Mutations in a minibinder against a DUF4252 domain-containing protein

The target was a DUF4252 domain-containing protein from Thermodesulfobacterium.

Target sequence: MKKTLISLISLLFFIVFANHSQGKSFCDPKLLYQADEKFFINLPGFQATEIKETKTNFLGTIRNKERVYKNLKVKLKVRVFWGENLMPNWQDLVLNLLEIDKNDLKDEEINEIKVKVYEKGEKKVVIIPVLETPSQGFLILFSSKDLTLENLKNLTSQFPIKDLCSIPEPLK

Starting binder sequence: MTEAERRFQEALRRLRDDPENPEERKAEARRALLEVARSSGFSEEEREDVGQYVEMFGEEDGPAFINFLEELLEADQAIARARQ

In silico complex, binder last:
Amino acid sequence: MKKTLISLISLLFFIVFANHSQGKSFCDPKLLYQADEKFFINLPGFQATEIKETKTNFLGTIRNKERVYKNLKVKLKVRVFWGENLMPNWQDLVLNLLEIDKNDLKDEEINEIKVKVYEKGEKKVVIIPVLETPSQGFLILFSSKDLTLENLKNLTSQFPIKDLCSIPEPLK
Amino acid sequence: MTEAERRFQEALRRLRDDPENPEERKAEARRALLEVARSSGFSEEEREDVGQYVEMFGEEDGPAFINFLEELLEADQAIARARQ
């Protein structure tokens, strides 16, 4: 019984390791993650919580920052996840733990950025996989149960991802 | 499934069902998770780090998160045994 469970965890890690060969992101994850209010902008007509950070070092490092935006009708949650020293495809792990079946994702584009869009029942999510390398991953998620998917995408488009991802090249 | 694991699943379900009080429900879920972890080989530092998973993912309340935590607890016990 328990030997089977150990094998399942080990097998999952090996399968994930076998499927990774992505190009580089244009974003430095540290700079984007540390942007705070420059990324988690004020939205007109919304009140926002403090930016809340959570971190775990169990099985690698996962950092999360979250801000919740509310008005009388709508709750929008904006989260960033930054993983280090995790198994490859840690983004699939994060999505699975958020109960997002990656087979239900649809590819779309917002402001010339490739995104994944999820809609099931009332749950709507826009997912921006900013970086995936063998040792790091970075996800941005915009979610709401109160917005239409189109309105969620419109709000997502207001966040300055490209501007914050324009990192100067080092001098030669 | 143990009684502690059942209580943990119910604590996560309450966290989902009361979205206006997430901090109180997260604390309840963390306490229930610590009860599950009492029978594992986790150190106190490891229990704190596993508890951060509740802060990070607990509001989604689903079988994938529960299964993930159960597999982590069993893997830790098996690793501790194999270290003989």
């Amino acid at each position: 019984m328990k030997k089977t469970l150990i094998s399942l965890i080990s097998l999952l890690f090996f399968i994930v390791f076998a499927n990774h060969s992505q190009g580089k992101s244009f974003c430095d994850p540290k700079l984007l993650y540390q942007a705070d209010e420059k990324f988690f902008i004020n939205l007109p007509g919304f009140q926002a919580t403090e930016i809340k950070e959570t971190k775990t070092n169990f099985l690698g490092t996962i950092r999360n920052k979250e801000r919740v935006y509310k008005n009388l009708k709508v709750k929008l949650k904006v989260r960033v996840f930054w993983g280090e020293n995790l198994m490859p495809n840690w983004q699939d792990l994060v999505l699975n733990l958020l109960e997002i079946d990656k087979n239900d994702l649809k590819d779309e584009e917002i402001n010339e950025i490739k995104v994944k869009v999820y809609e099931k029942g009332e749950k709507k999510v826009v997912i921006i996989p900013v970086l995936e390398t063998p040792s790091q991953g970075f996800l941005i998620l915009f979610s709401s149960k109160d917005l239409t998917l189109e309105n969620l995408k419109n709000l997502t488009s207001q966040f300055p991802i490209k501007d914050l991802c324009s990192i100067p090249e080092p001098l030669k | 499934m143990t009684e502690a694991e059942r209580r943990f699943q119910e604590a996560l379900r309450r966290l989902r069902d009361d979205p206006e009080n997430p901090e109180e429900r997260k604390a309840e879920a963390r306490r229930a998770l610590l009860e599950v972890a009492r029978s594992s080989g986790f150190s106190e530092e490891e229990r704190e780090d596993v508890g951060q998973y509740v802060e990070m993912f607990g509001e989604e309340d689903g079988p994938a998160f529960i299964n993930f935590l159960e597999e982590l607890l069993e893997a830790d016990q098996a690793i501790a045994r194999a270290r003989q």

Every structure and every effect on binding described here came from predicting the complex and scoring its interface, not from measurement.

1. The first variant put E71F into the starting binder, our initial template, and it was inferior by the score. The binder's Glu71, on helix 4, had made no steady contact with the target, yet with phenylalanine there the complex could not be modelled with confidence. No lost contact at this position explained the result.

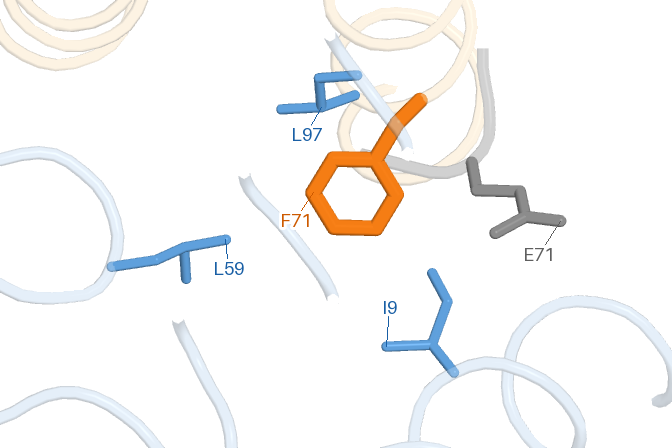
E71F, laid onto the template's pose near target Ile9, Leu59 and Leu97, with the old side chain in gray, the new one in orange and target residues in blue. The close-ups each come from a single predicted structure, whose polar contacts are dashed; a bond that most other predictions lack is treated as absent in the text.

2. E20Y+F57I also scored as inferior to the template. The binder's Glu20 sat in a loop with no steady partner, whereas its Phe57, on helix 3, lay against a hydrophobic patch formed by target Phe81, Val94, Leu97 and Leu98. The variant had no reliable placement on the target. Isoleucine may have been too small to cover that patch, although the two mutations were not tested apart.

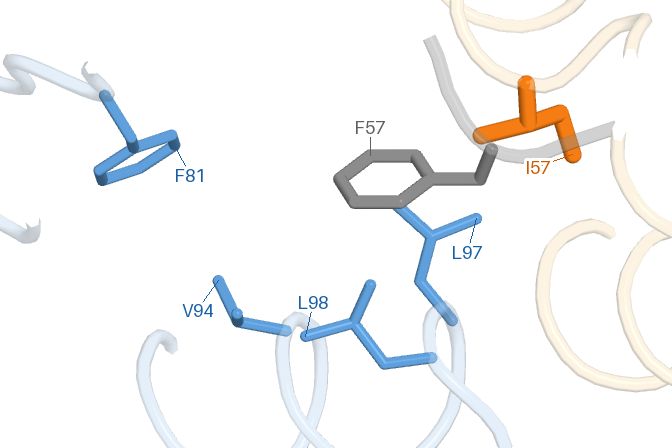
F57I, with target Phe81, Val94, Leu97 and Leu98.

3. Next came D49S+L72K, and the score judged it inferior. Asp49, on the binder's helix 3, had made a backbone hydrogen bond to target Thr56 and rested against Asn57 and Phe58, while binder Leu72 met the same Phe58 from helix 4. After mutation the binder's position was uncertain. A shorter side chain at 49, a charge beside the aromatic ring at 72, or both could have been responsible.

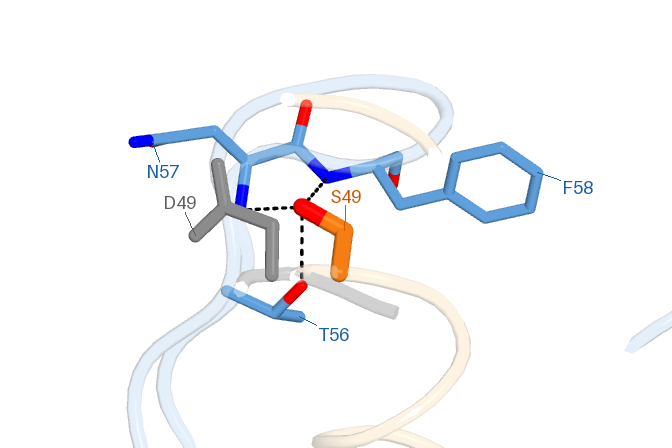
D49S, beside target Thr56, Asn57 and Phe58.

4. M56R gave a variant that was inferior by the score. The binder's Met56, on helix 3, had nestled against the target's strands, touching Thr54, Lys55, Thr56, Ile62, Asn64 and Phe81. With arginine, no convincing complex emerged. Both side chains are long and flexible, so the likely difficulty was burying a charge where a nonpolar group had fitted.

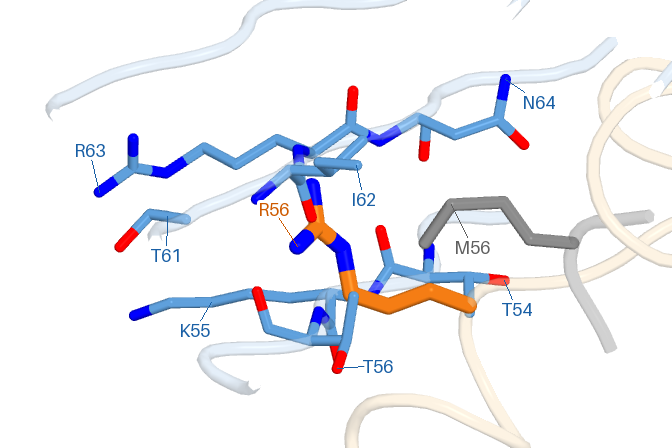
M56R, laid onto the template's pose among target residues including Thr54, Thr56, Ile62 and Asn64.

5. With Q52N, the score was again inferior to the template's. Gln52, also on binder helix 3, had lain along target Thr54, Lys55 and Thr56. Asparagine kept the amide but shortened the side chain by one carbon, and the predicted docking became unreliable. Perhaps it could no longer lie along that strand in the same way.

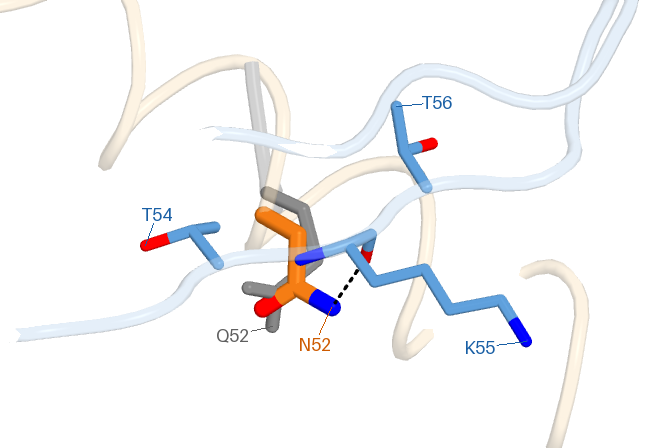
Q52N, alongside target Thr54, Lys55 and Thr56.

6. The pair F57S+L72H proved inferior by the score. It put more polar side chains at two hydrophobic contacts: binder Phe57 had met target Phe81, Val94, Leu97 and Leu98, and binder Leu72 had met target Phe58. No trustworthy arrangement remained. As in variants 2 and 3, a loss of nonpolar packing was a plausible cause, but neither position had been changed alone.

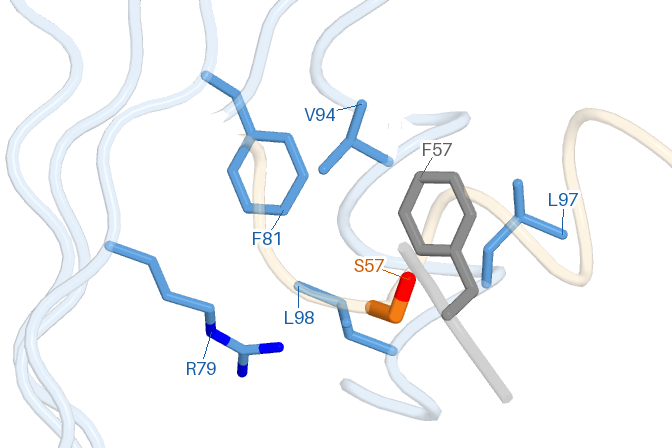
F57S, laid onto the template's pose, with target Arg79, Phe81, Val94, Leu97 and Leu98.

7. Q52H returned to binder position 52, and the score placed it below the template. A rigid imidazole ring replaced the flexible glutamine that had followed target Thr54 to Thr56, and the binder could not be placed with any certainty. Being polar and able to form hydrogen bonds was apparently not enough here.

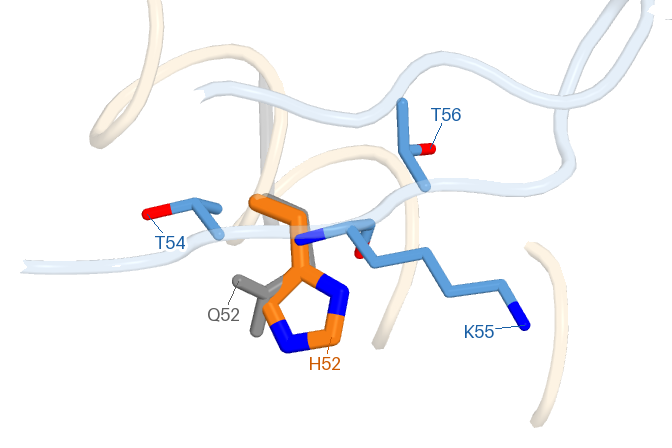
Q52H, with target Thr54, Lys55 and Thr56.

8. Q52L was likewise inferior by the score. Leucine offered a branched, nonpolar side chain to the same target strand, and again the prediction gave no dependable complex. Taken together, the three replacements suggested that the binder's Gln52 suited this surface through its combination of length, flexibility and a polar tip.

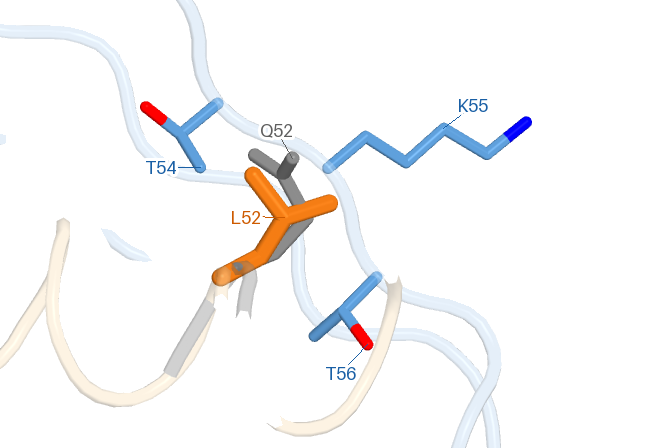
Q52L, next to target Thr54, Lys55 and Thr56.

9. D76I was far superior by the score and became the new template. Asp76, on binder helix 4, had had no steady target contact, and Ile76 only grazed target Phe58. The whole binder shifted, however. Its Tyr53 gained packing against target Leu59, its Met56 made a backbone hydrogen bond to target Arg79, and its Phe57 reached target Ile62. Target Lys52 lost both a salt bridge with binder Glu23 and a close approach to the like charge of binder Lys26, and binder Phe42 left target Phe58. The isoleucine's light touch hardly explained so large a gain; removing a negative charge near the target's hydrophobic loop may have allowed a better overall fit.

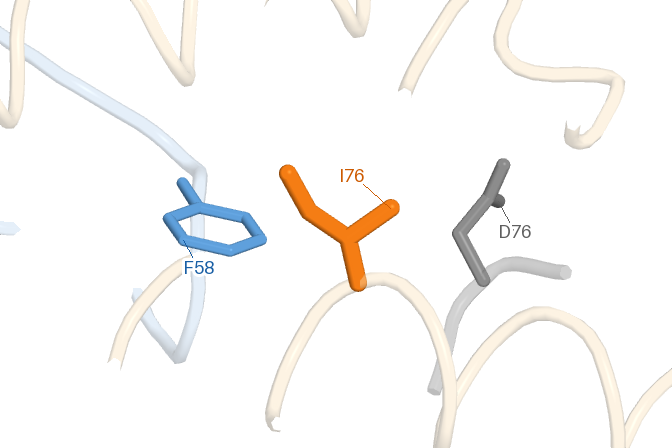
D76I, with target Phe58.

10. Adding E59D+F68V produced a superior score, and both mutations were carried forward. In the template, the binder's loop residue Glu59 had formed salt bridges with target Lys77 and Arg79 while sitting close to the like charge of target Glu66. The shorter Asp59 merely brushed Lys77. On binder helix 4, Val68 kept the contact that phenylalanine had made with target Leu97. The binder moved again: its Phe42 returned to target Phe58, its Tyr53 met target Ile62, and its Asn67 hydrogen-bonded to the backbone of target Asn96. In exchange, binder Met56 lost target Thr56 and Phe81, and binder Phe57 lost Ile62. The new seating may have outweighed the lost salt bridges, but neither mutation could be credited alone.

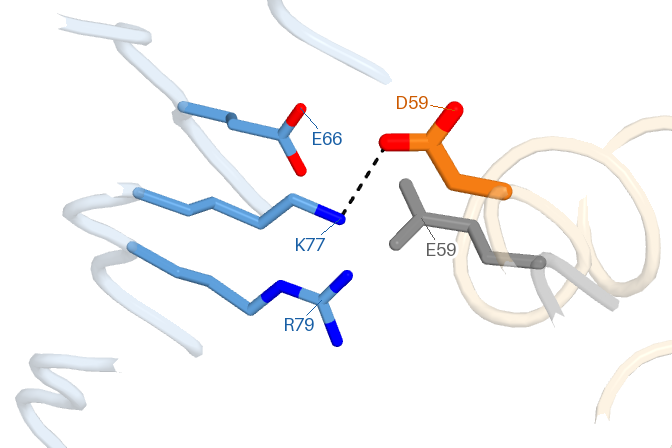
E59D, with target Glu66, Lys77 and Arg79.

11. N67R was about level with the template by the score and was not kept. On binder helix 4, Asn67 had bonded to the backbone of target Asn96. Arg67 also hydrogen-bonded to Asn96 and added packing and a salt bridge with target Glu99, while binder Glu71 picked up target Thr4. These additions brought no clear predicted benefit, possibly because polar groups must give up favorable interactions with water in order to pair.

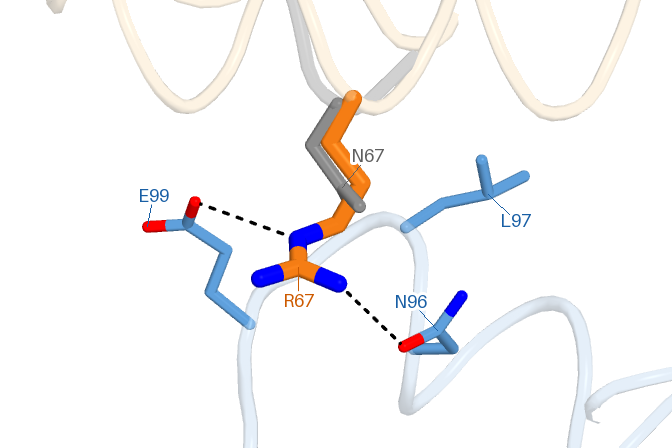
N67R, near target Asn96, Leu97 and Glu99.

12. The score rated V50M inferior. At this position on binder helix 3, valine and methionine both touched target Phe58, so the changes in partners lay elsewhere. Binder Phe42 lost target Phe58 and binder Tyr53 lost target Ile62, although binder Met56 regained target Thr56. The longer side chain may have crowded its neighbors around the target's ring.

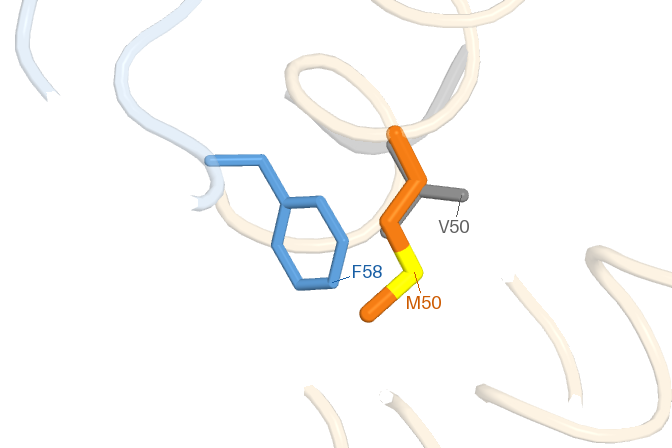
V50M and target Phe58, with the template laid onto the variant's pose.

13. D49L was far inferior by the score. In the template, binder Asp49 had made a backbone hydrogen bond to target Thr56, bonded to the backbone of target Asn57, and lain against Asn57 and Phe58. A leucine side chain cannot form hydrogen bonds, and this variant had no credible docking. The result pointed to a need for aspartate's particular shape and polar end at this target loop, in keeping with variant 3, where serine had accompanied a second mutation.

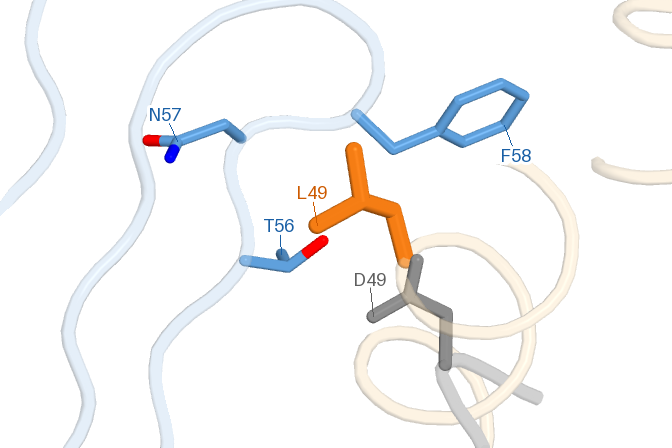
D49L, with target Thr56, Asn57 and Phe58.

14. For E60L+E71D the score was inferior, so the template stayed. The binder's loop residue Glu60 had no steady contact at this stage, and leucine there only skimmed target Leu97. Binder Glu71 had by now been hydrogen-bonding to target Asn96 and leaning on Leu97, and the shorter Asp71 scarcely reached either. Binder Phe57 also lost target Phe81 and Val94, and binder Phe42 lost target Phe58, while binder Met56 gained target Thr56. Thinner hydrophobic packing probably contributed, though the cost could not be divided between the mutations.

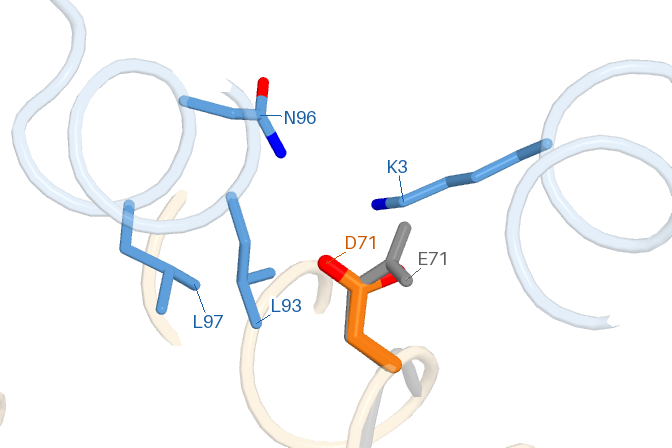
E71D near target Leu93, Asn96 and Leu97, with the template laid onto the variant's pose.

15. E71F, now made on the template carrying D76I+E59D+F68V, was superior by the score and was kept. The binder gave up Glu71's hydrogen bond to target Asn96, and Phe71 spread across target Leu59, Leu93 and Leu97, a surface well suited to a large nonpolar ring. Binder Met56 recovered target Phe81, and binder Glu60 gained a salt bridge with target Arg79 and packing against Leu98. Meanwhile, binder Tyr53 lost target Leu59 and Leu97, and Met56 lost its backbone bond to Arg79. The same mutation had been inferior in variant 1, so its value depended on the intervening changes. Their shifts in pose, or the room left by the smaller Val68, may have let the ring settle onto the leucines.

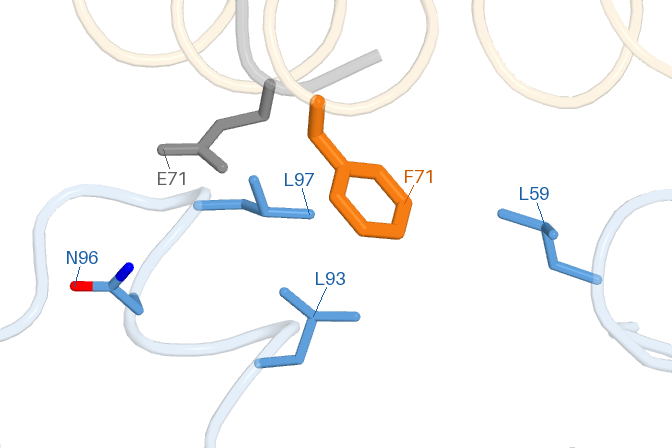
E71F, with target Leu59, Leu93, Asn96 and Leu97.

The best design overall was variant 15, which carried E59D+F68V+E71F+D76I. It was far superior to the starting binder by the score, and its interface was predicted with confidence.

Final binder sequence: MTEAERRFQEALRRLRDDPENPEERKAEARRALLEVARSSGFSEEEREDVGQYVEMFGDEDGPAFINVLEFLLEAIQAIARARQ

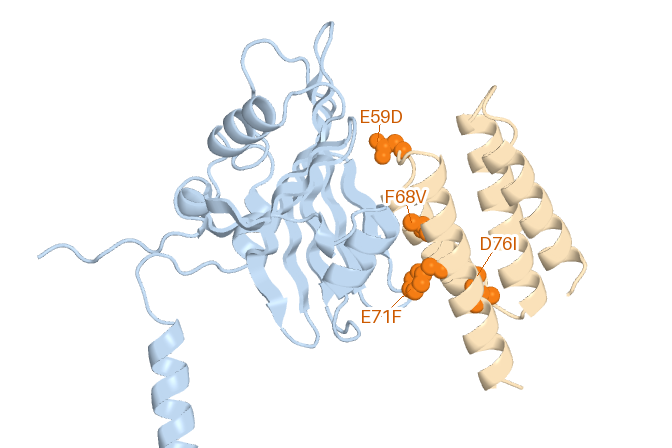
The final complex, with the target in pale blue, the binder in pale orange and the side chains of E59D+F68V+E71F+D76I as orange spheres.

So what did this target want from a binder? The predictions favored nonpolar cover for two neighboring regions. Target Phe58 was surrounded by binder Phe42, Val50, Tyr53, Leu72, Ala75 and Ile79, with compact valine preferred to methionine at 50. Isoleucine was strongly preferred to aspartate at nearby position 76, even without a steady contact in the final complex. The target's Leu59, Leu93 and Leu97 took an aromatic ring from binder position 71, but only in the template that already held Asp59, Val68 and Ile76.

Along binder helix 3, the predictions favored a hydrogen-bonding aspartate at 49, glutamine at 52 and an uncharged methionine at 56 against the target's strands. Paired mutations also suggested keeping phenylalanine at 57, against target Phe81 and Leu98, and leucine at 72. Binder Glu55, Glu60 and Asp61 formed modelled salt bridges with target Lys52, Arg79 and Lys145, respectively, although adding a bridge from position 67 had made no clear difference. By these predictions, the things to avoid were arginine at 56, leucine at 49, shorter or stiffer substitutes at 52 and, less certainly, polar side chains at 57 and 72.